# Reading a nanobody interface, substitution by substitution

A surface that mixes nonpolar side chains, basic residues and exposed backbone poses a chemical problem: a binder must cover the greasy parts without stranding polar groups that water would otherwise satisfy. Here that surface spans helices, strands and loops of the UPF0235 protein PHYC_00825 from Phycisphaerae, and the binder is a nanobody. All structures and binding effects below are computed predictions, not measurements.

Target sequence, possibly one domain of the protein: MRVKIEEEAKSRGSPPACRLSVKVVPGSRKSQIVGVLGDRLKIKVAAPPEDGRANRAMCELLAGALGISSRGVSVIAGLTHPEKTVRVEGLTGPQVRTRLGV

Starting nanobody: QVQLQESGGGLVQPGGSLRLSCAASGDTSSILSMGWYRQAPGHQRELVAVKHVAILGRYTESVKGRFTISRDNARKMVYLQMNSLKPEDTAVYYCNALRVTRRGGRYPAKEYWGQGTQVTVSS

Here is the predicted structure of the unmutated complex.
């Protein structure tokens, strides 16, 4: 099963964006992208779940792994749930797959 | 521009060990991943192991449990520890790096390859 990545409709000339399905495990010893879990990318973060800290840590980790600015990575669904949808600006779906090995 | 220099290849008996090293030089900021591929005569180049900045190392099935990829904290070196070597591991091993830059709202990527180092596993 492949990680679910959906490209956004785009205007001519605008940078691409896509939406990535993830599952976040907070409170881990080390922040790390673990691998594929069904149609989601499993991500461990060291930050606790409260006050959006796990979400920020996850977005920073993903931005680093993708080679993009953290400002271009945001949670758009599942803010308080382990299963989340993350918006990625500046990359196409195939680029995200290649960079993450999914 | 990124230059990659491999070292550590050679001739070893079955069951032996080798450690490959790859040094990256030049414009090494924004290297996203480094890894090792191999090519045996008559075969396509195949991934052996890759280490991404934030992702667990990924290995081709035939080397799992025997090979370990690691990166220097400064991210300028990558190593491949090869244990329990088999004749089937005989190949030229290539270092690979993926570098990402920012251009407007886009992030193009470029691959870089070393010249390769021969690993031969034979009695």

Numbering is sequential along each chain rather than by an antibody scheme. Every substitution is in the binder, and each candidate is compared with the baseline, the best design so far.

## 1. Tyr107His

Assuming the Tyr107His variant were built, would it beat the baseline at binding the target? Probably not; it is predicted to fall far short.

The binder's Tyr107, in CDR3, lies against the target's Ile68, Gly90 and Leu91. Its side chain hydrogen-bonds to the backbone of target Ser69, and its own backbone bonds to target Arg99. With histidine, no reliable binding arrangement emerges. The smaller ring plausibly cannot supply both the coverage and the reach.

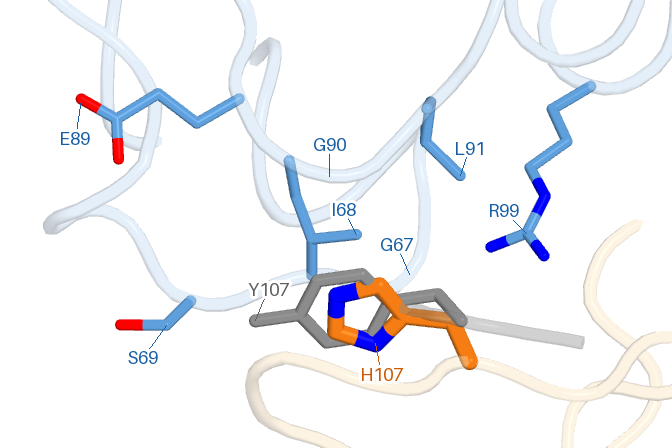
Tyr107His near target Ile68, Ser69 and Leu91, with the old side chain gray, the new one orange and target residues blue. Throughout, dashed lines are the polar contacts of just the one model drawn; the text goes by what most predictions agree on, which may be fewer bonds.

## 2. Tyr107Arg

Is Tyr107Arg predicted to make a stronger binder, a weaker binder, or no change? A much weaker binder.

The complex cannot be modelled with confidence. Arginine has length and hydrogen-bond donors, but a flexible, charged chain is probably a poor replacement for a ring resting on the target's Ile68 and Leu91.

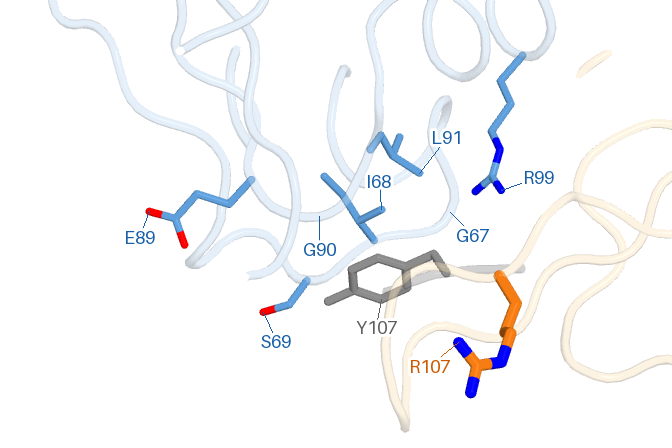
Tyr107Arg laid onto the earlier design's pose, near target Ile68, Ser69 and Leu91.

## 3. Glu111Asp

True or false: Glu111Asp would boost the binder's affinity for the target. True, predicted affinity goes up.

This CDR3 position makes no lasting contact with the target as either glutamate or the shorter aspartate, so contacts do not explain the gain. The baseline now carries Asp111.

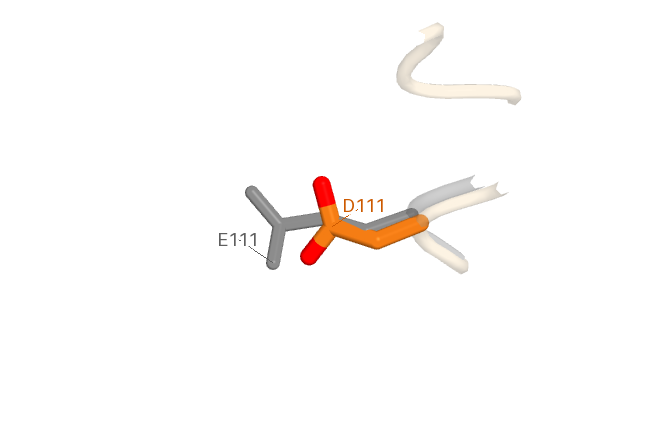
Glu111Asp, with no target residue close enough to be drawn.

## 4. His52Leu/Ala54Ile

What is the expected affinity change for His52Leu/Ala54Ile? A large decrease.

Both positions are in CDR2. His52, hydrogen-bonded to the backbone of target Ala65 and Arg99 in the starting design, only grazes them in this baseline. Ala54 rests on target Leu61 and forms a backbone-to-backbone hydrogen bond with target Ile33. The candidate has no dependable pose. Leucine's inability to hydrogen-bond or isoleucine's branching could be responsible, but neither is tested alone.

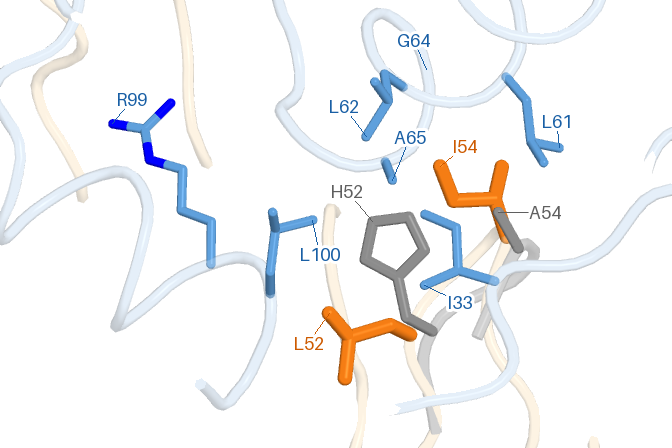
His52Leu/Ala54Ile laid onto the earlier design's pose, near target Ile33, Leu61 and Ala65.

## 5. Tyr107Pro/Ala109Gly

Relative to the baseline, is Tyr107Pro/Ala109Gly a tighter or a looser binder? Far looser, by prediction.

No convincing complex forms in the model. Proline removes the ring and hydroxyl of Tyr107 along with its backbone NH, while Ala109 only brushes target Arg99. The tyrosine is the likelier loss, though the pair does not prove it.

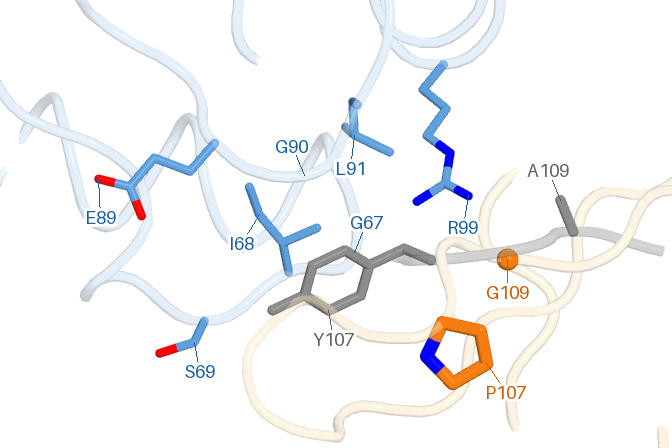
Tyr107Pro/Ala109Gly near target Ile68, Ser69 and Arg99.

## 6. His52Asn

Does His52Asn reduce binding to the target? No, it is predicted to increase it greatly.

Where histidine merely skims the target's Ala65 and Arg99, asparagine sits against Ala65 and hydrogen-bonds to its backbone. A compact amide seems well sized to reach this part of the target helix. Asn52 joins Asp111 in the baseline.

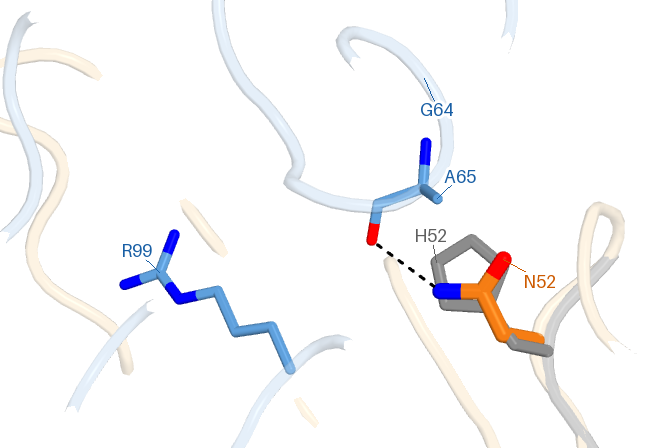
His52Asn near target Gly64, Ala65 and Arg99.

## 7. Leu56Ile/Tyr107Ile

If Leu56Ile/Tyr107Ile were built, would it outdo the baseline? Probably not; its modelled binding is far weaker.

Leu56, in CDR2, covers Gln32 and Val34 on a target strand. With both isoleucines present, the binder's placement becomes uncertain. Isoleucine keeps position 107 nonpolar but has no flat ring and no hydroxyl for target Ser69. The share owed to position 56 is unknown.

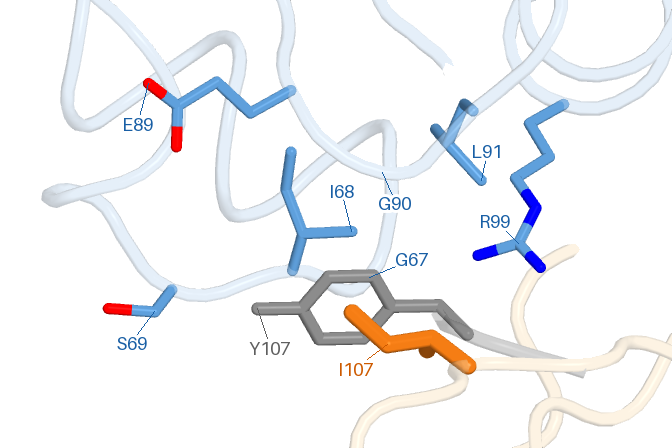
The Tyr107Ile substitution near target Ile68, Ser69 and Leu91.

## 8. Tyr107Arg

On the Asp111/Asn52 baseline, does Tyr107Arg belong under stronger binder, weaker binder, or no change? Much weaker, the prediction says.

Again there is no trustworthy pose. The hydrogen bond from Asn52 apparently cannot make up for what tyrosine provides at the target's Ile68, Ser69 and Leu91.

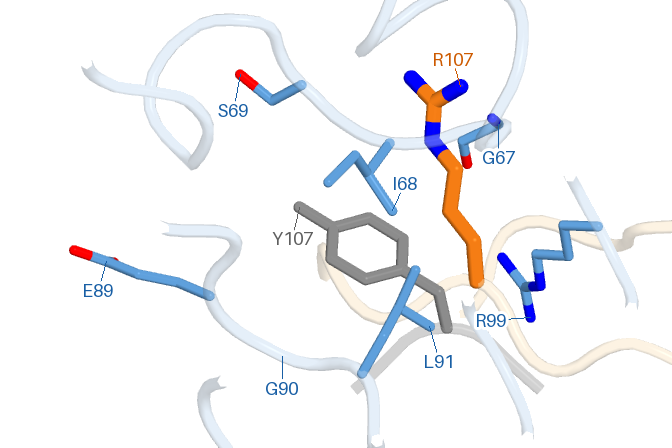
Tyr107Arg near target Ile68, Gly90 and Leu91.

## 9. Arg106Gln/Pro108Phe

True or false: Arg106Gln/Pro108Phe would raise affinity. False; computed affinity drops sharply.

In CDR3, Arg106 hydrogen-bonds to the backbone of target Ser14 and leans on target Pro16, while Pro108 hardly meets target Arg99. The candidate finds no well-defined fit. Glutamine may be too short, or losing proline may loosen the loop around Tyr107; the two effects cannot be separated.

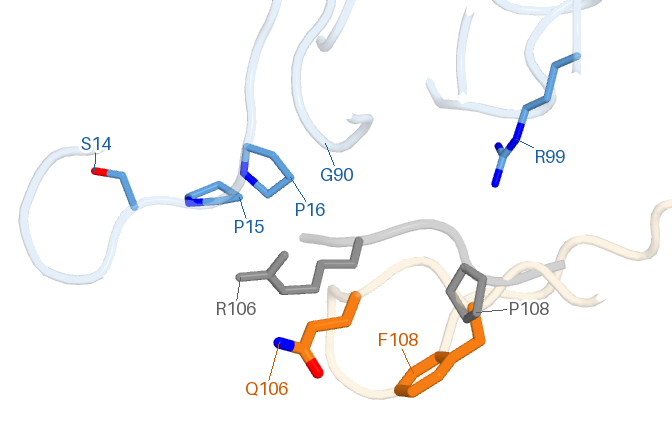
Arg106Gln/Pro108Phe near target Ser14, Pro16 and Arg99.

## 10. Ala54Tyr/Tyr107Arg

What affinity change is expected from Ala54Tyr/Tyr107Arg? A steep decrease.

Tyr54 keeps alanine's contacts with target Ile33, Leu61 and Ala65 and adds Gly64. Arg107, however, retains only the backbone bond to target Arg99. The binder shifts, and its Arg106 lets go of target Ser14, although its Arg58 gains a bond to the backbone of target Gly101. Tyr107Arg alone causes a large predicted loss on this baseline, so Tyr54 need not be at fault.

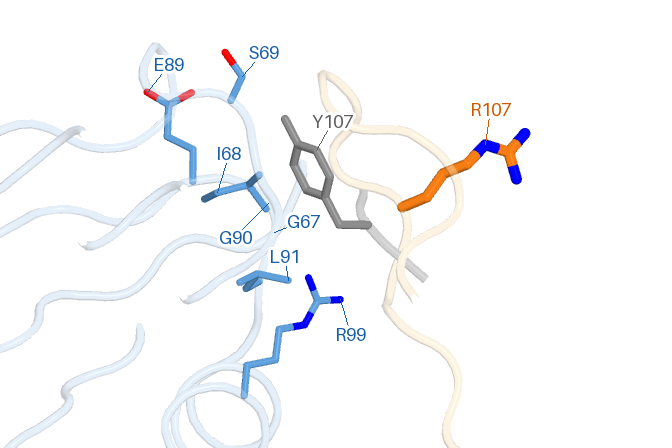
The Tyr107Arg substitution near target Ile68, Ser69 and Arg99.

## 11. Leu32Met

Is Leu32Met predicted to bind more tightly or more loosely than the baseline? Much more loosely.

Leu32, in CDR1, nestles against the target's Ala65, Leu66 and Arg99. Methionine keeps these and adds Gly67, and the binder's Arg106 gains a bond to the backbone of target Gly13, but Tyr107 loses touch with target Leu91. The longer chain may disturb the neighboring CDR3 fit, though the contacts explain so large a drop only in part.

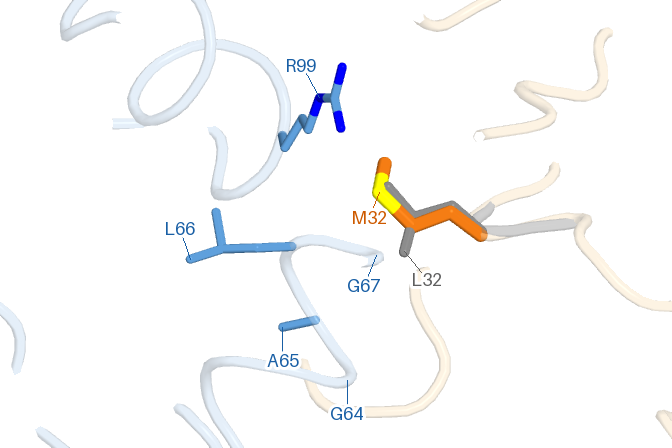
Leu32Met near target Ala65, Leu66, Gly67 and Arg99.

## 12. Leu32Gln

Does Leu32Gln reduce binding? Yes, the predicted reduction is large.

The model yields no secure placement. Glutamine puts a polar amide where leucine meets the target's nonpolar Ala65 and Leu66. Together with methionine, this suggests that both shape and nonpolar character matter here.

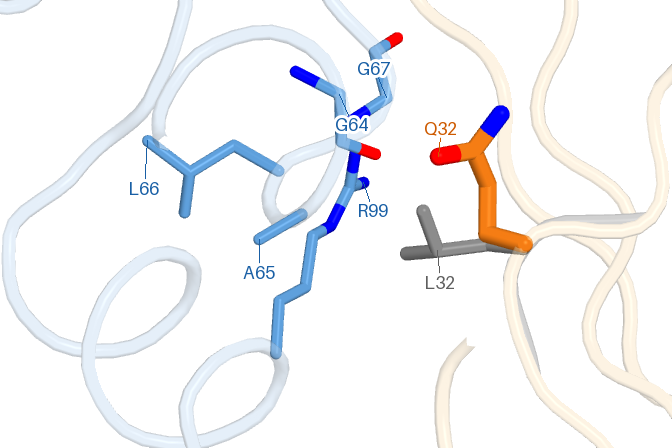
Leu32Gln laid onto the earlier design's pose, near target Ala65, Leu66 and Arg99.

## 13. Ala54Tyr/Ala109Gly

Assuming Ala54Tyr/Ala109Gly were built, would it beat the baseline? Most likely, yes; it is predicted to bind better.

Tyr54 preserves the backbone bond to target Ile33 and extends its coverage from target Leu61 and Ala65 to Gly64. Glycine leaves an open patch on a helix, which may suit a flat ring. Gly109, like alanine, scarcely reaches target Arg99. The ring is a plausible cause, but neither substitution is isolated. Both enter the baseline.

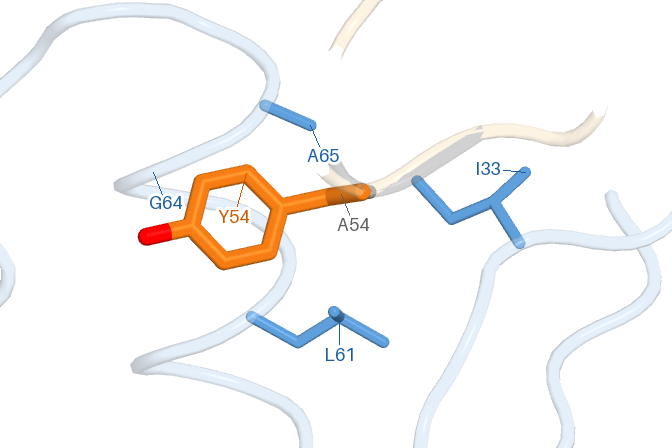
The Ala54Tyr substitution near target Ile33, Leu61, Gly64 and Ala65.

## 14. Tyr107Arg

With Tyr54 and Gly109 in place, how does Tyr107Arg sort: stronger, weaker, or unchanged? Its predicted binding is far weaker.

Arg107 holds no persistent target contact. The binder's Leu32 also loses target Leu66, and its Arg106 loses the bond to target Ser14, despite new contact between binder Leu98 and target Arg99. Tyrosine appears to steady its neighbors as well as itself.

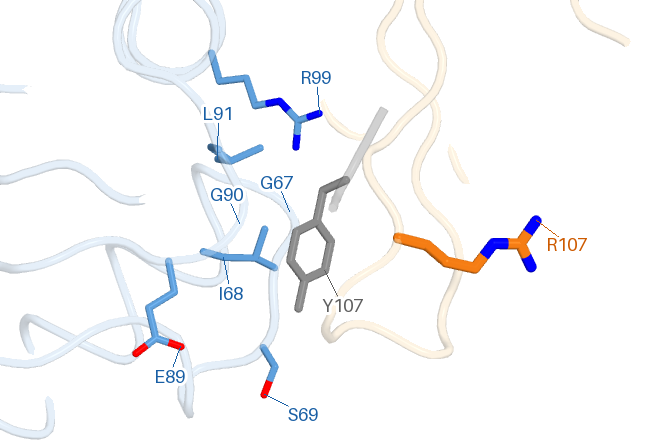
Tyr107Arg near target Ile68, Ser69, Leu91 and Arg99.

## 15. Leu32Ile/Leu56Ala

True or false: Leu32Ile/Leu56Ala would improve affinity. False; expected affinity falls a long way.

Ile32 gives up target Leu66 and Arg99, only brushing Gly64 and Ala65. Ala56 keeps target Gln32 and the backbone bond to Ile33 but loses Val34. The binder repositions: framework Tyr37 and Leu47 meet the target, while its Val100 leaves target Gly67 and Arg99. Either lost leucine could contribute.

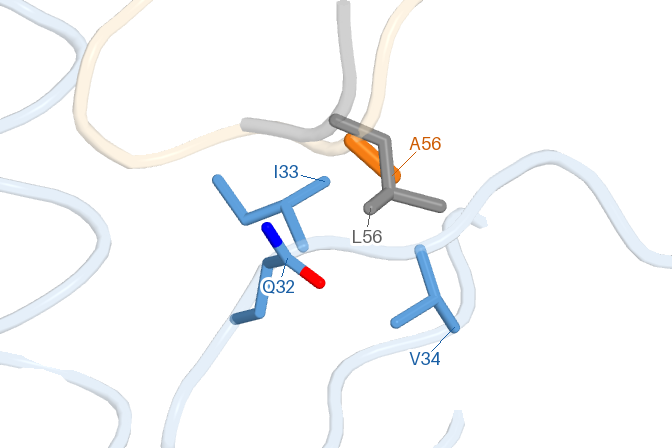
The Leu56Ala substitution near target Gln32, Ile33 and Val34.

## 16. Tyr54Phe/Tyr107Gly

What is the expected affinity change for Tyr54Phe/Tyr107Gly? A large decline.

Phe54 reproduces the contacts of Tyr54. Gly107 makes backbone bonds to target Gln95 and Arg99 but leaves target Ile68, Ser69, Gly90 and Leu91 unattended. The binder's Val100 and Arg106 also lose contacts. This points toward position 107, without showing that the hydroxyl at 54 is dispensable.

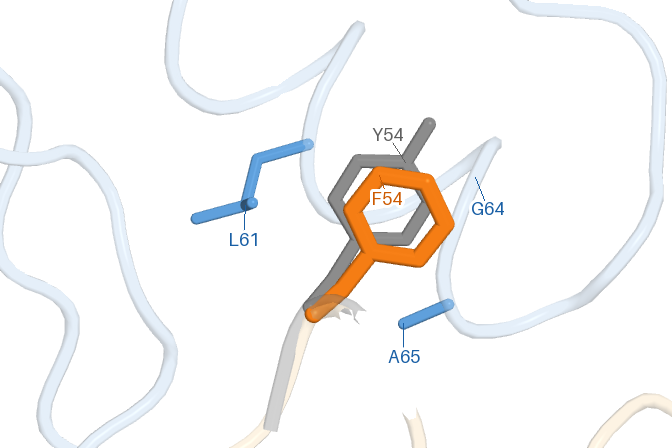
The Tyr54Phe substitution near target Leu61, Gly64 and Ala65.

## 17. Tyr107Arg/Pro108Val

Relative to the baseline, is Tyr107Arg/Pro108Val tighter or looser? Far looser, as modelled.

Of tyrosine's target partners, Arg107 keeps only Ile68. Val108 grazes target Gly67 in place of proline's faint contact with Gln95 and Arg99. The binder moves, pulling its Leu32 off target Ala65, Leu66 and Arg99. Valine evidently does not rescue the arginine.

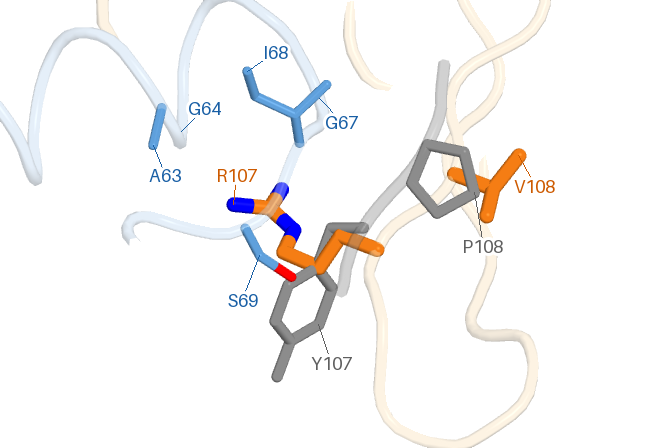
Tyr107Arg/Pro108Val near target Gly67, Ile68 and Ser69, with the old binder laid onto the new pose.

## What this target wants

The best design is candidate 13, carrying His52Asn/Ala54Tyr/Ala109Gly/Glu111Asp. It is predicted to bind far better than the starting nanobody, with a confidently modelled interface.

Final sequence: QVQLQESGGGLVQPGGSLRLSCAASGDTSSILSMGWYRQAPGHQRELVAVKNVYILGRYTESVKGRFTISRDNARKMVYLQMNSLKPEDTAVYYCNALRVTRRGGRYPGKDYWGQGTQVTVSS

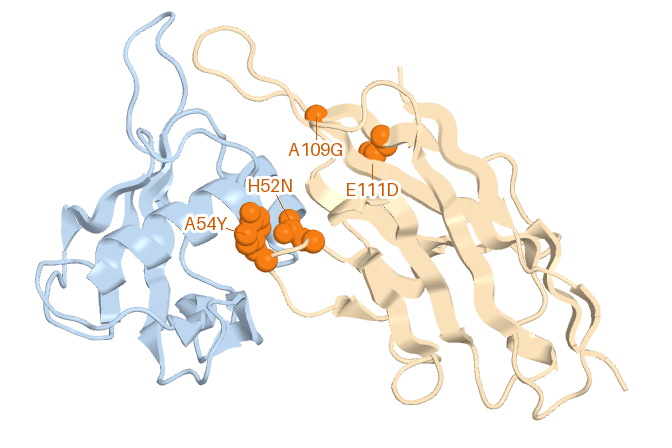
The whole final complex, with the target pale blue, the binder pale orange and side chains that differ from the start as orange spheres.

The predictions favor tyrosine at binder position 107, with a ring for the target's Ile68, Gly90 and Leu91 and a hydroxyl for the Ser69 backbone. They favor leucine at 32, against target Ala65, Leu66 and Arg99, and a compact asparagine at 52, bonding to the Ala65 backbone.

Tyrosine at 54, over the target's Leu61, Gly64 and Ala65, is favored together with Gly109, while Asp111 helps for reasons the contacts leave open. The binder's Ile55 and Leu56 cover the target strand around Ile33, and its Arg58, Val100 and Arg106 complete the interface, though none of these five is tested alone.

The predictions argue against replacing Tyr107, against longer, polar or differently branched side chains at 32, and against pairing Leu52 with Ile54 or Gln106 with Phe108. They favor keeping both CDR2's backbone bonds to the target strand and CDR3's side-chain packing, since new contacts elsewhere do not make up for a displaced tyrosine.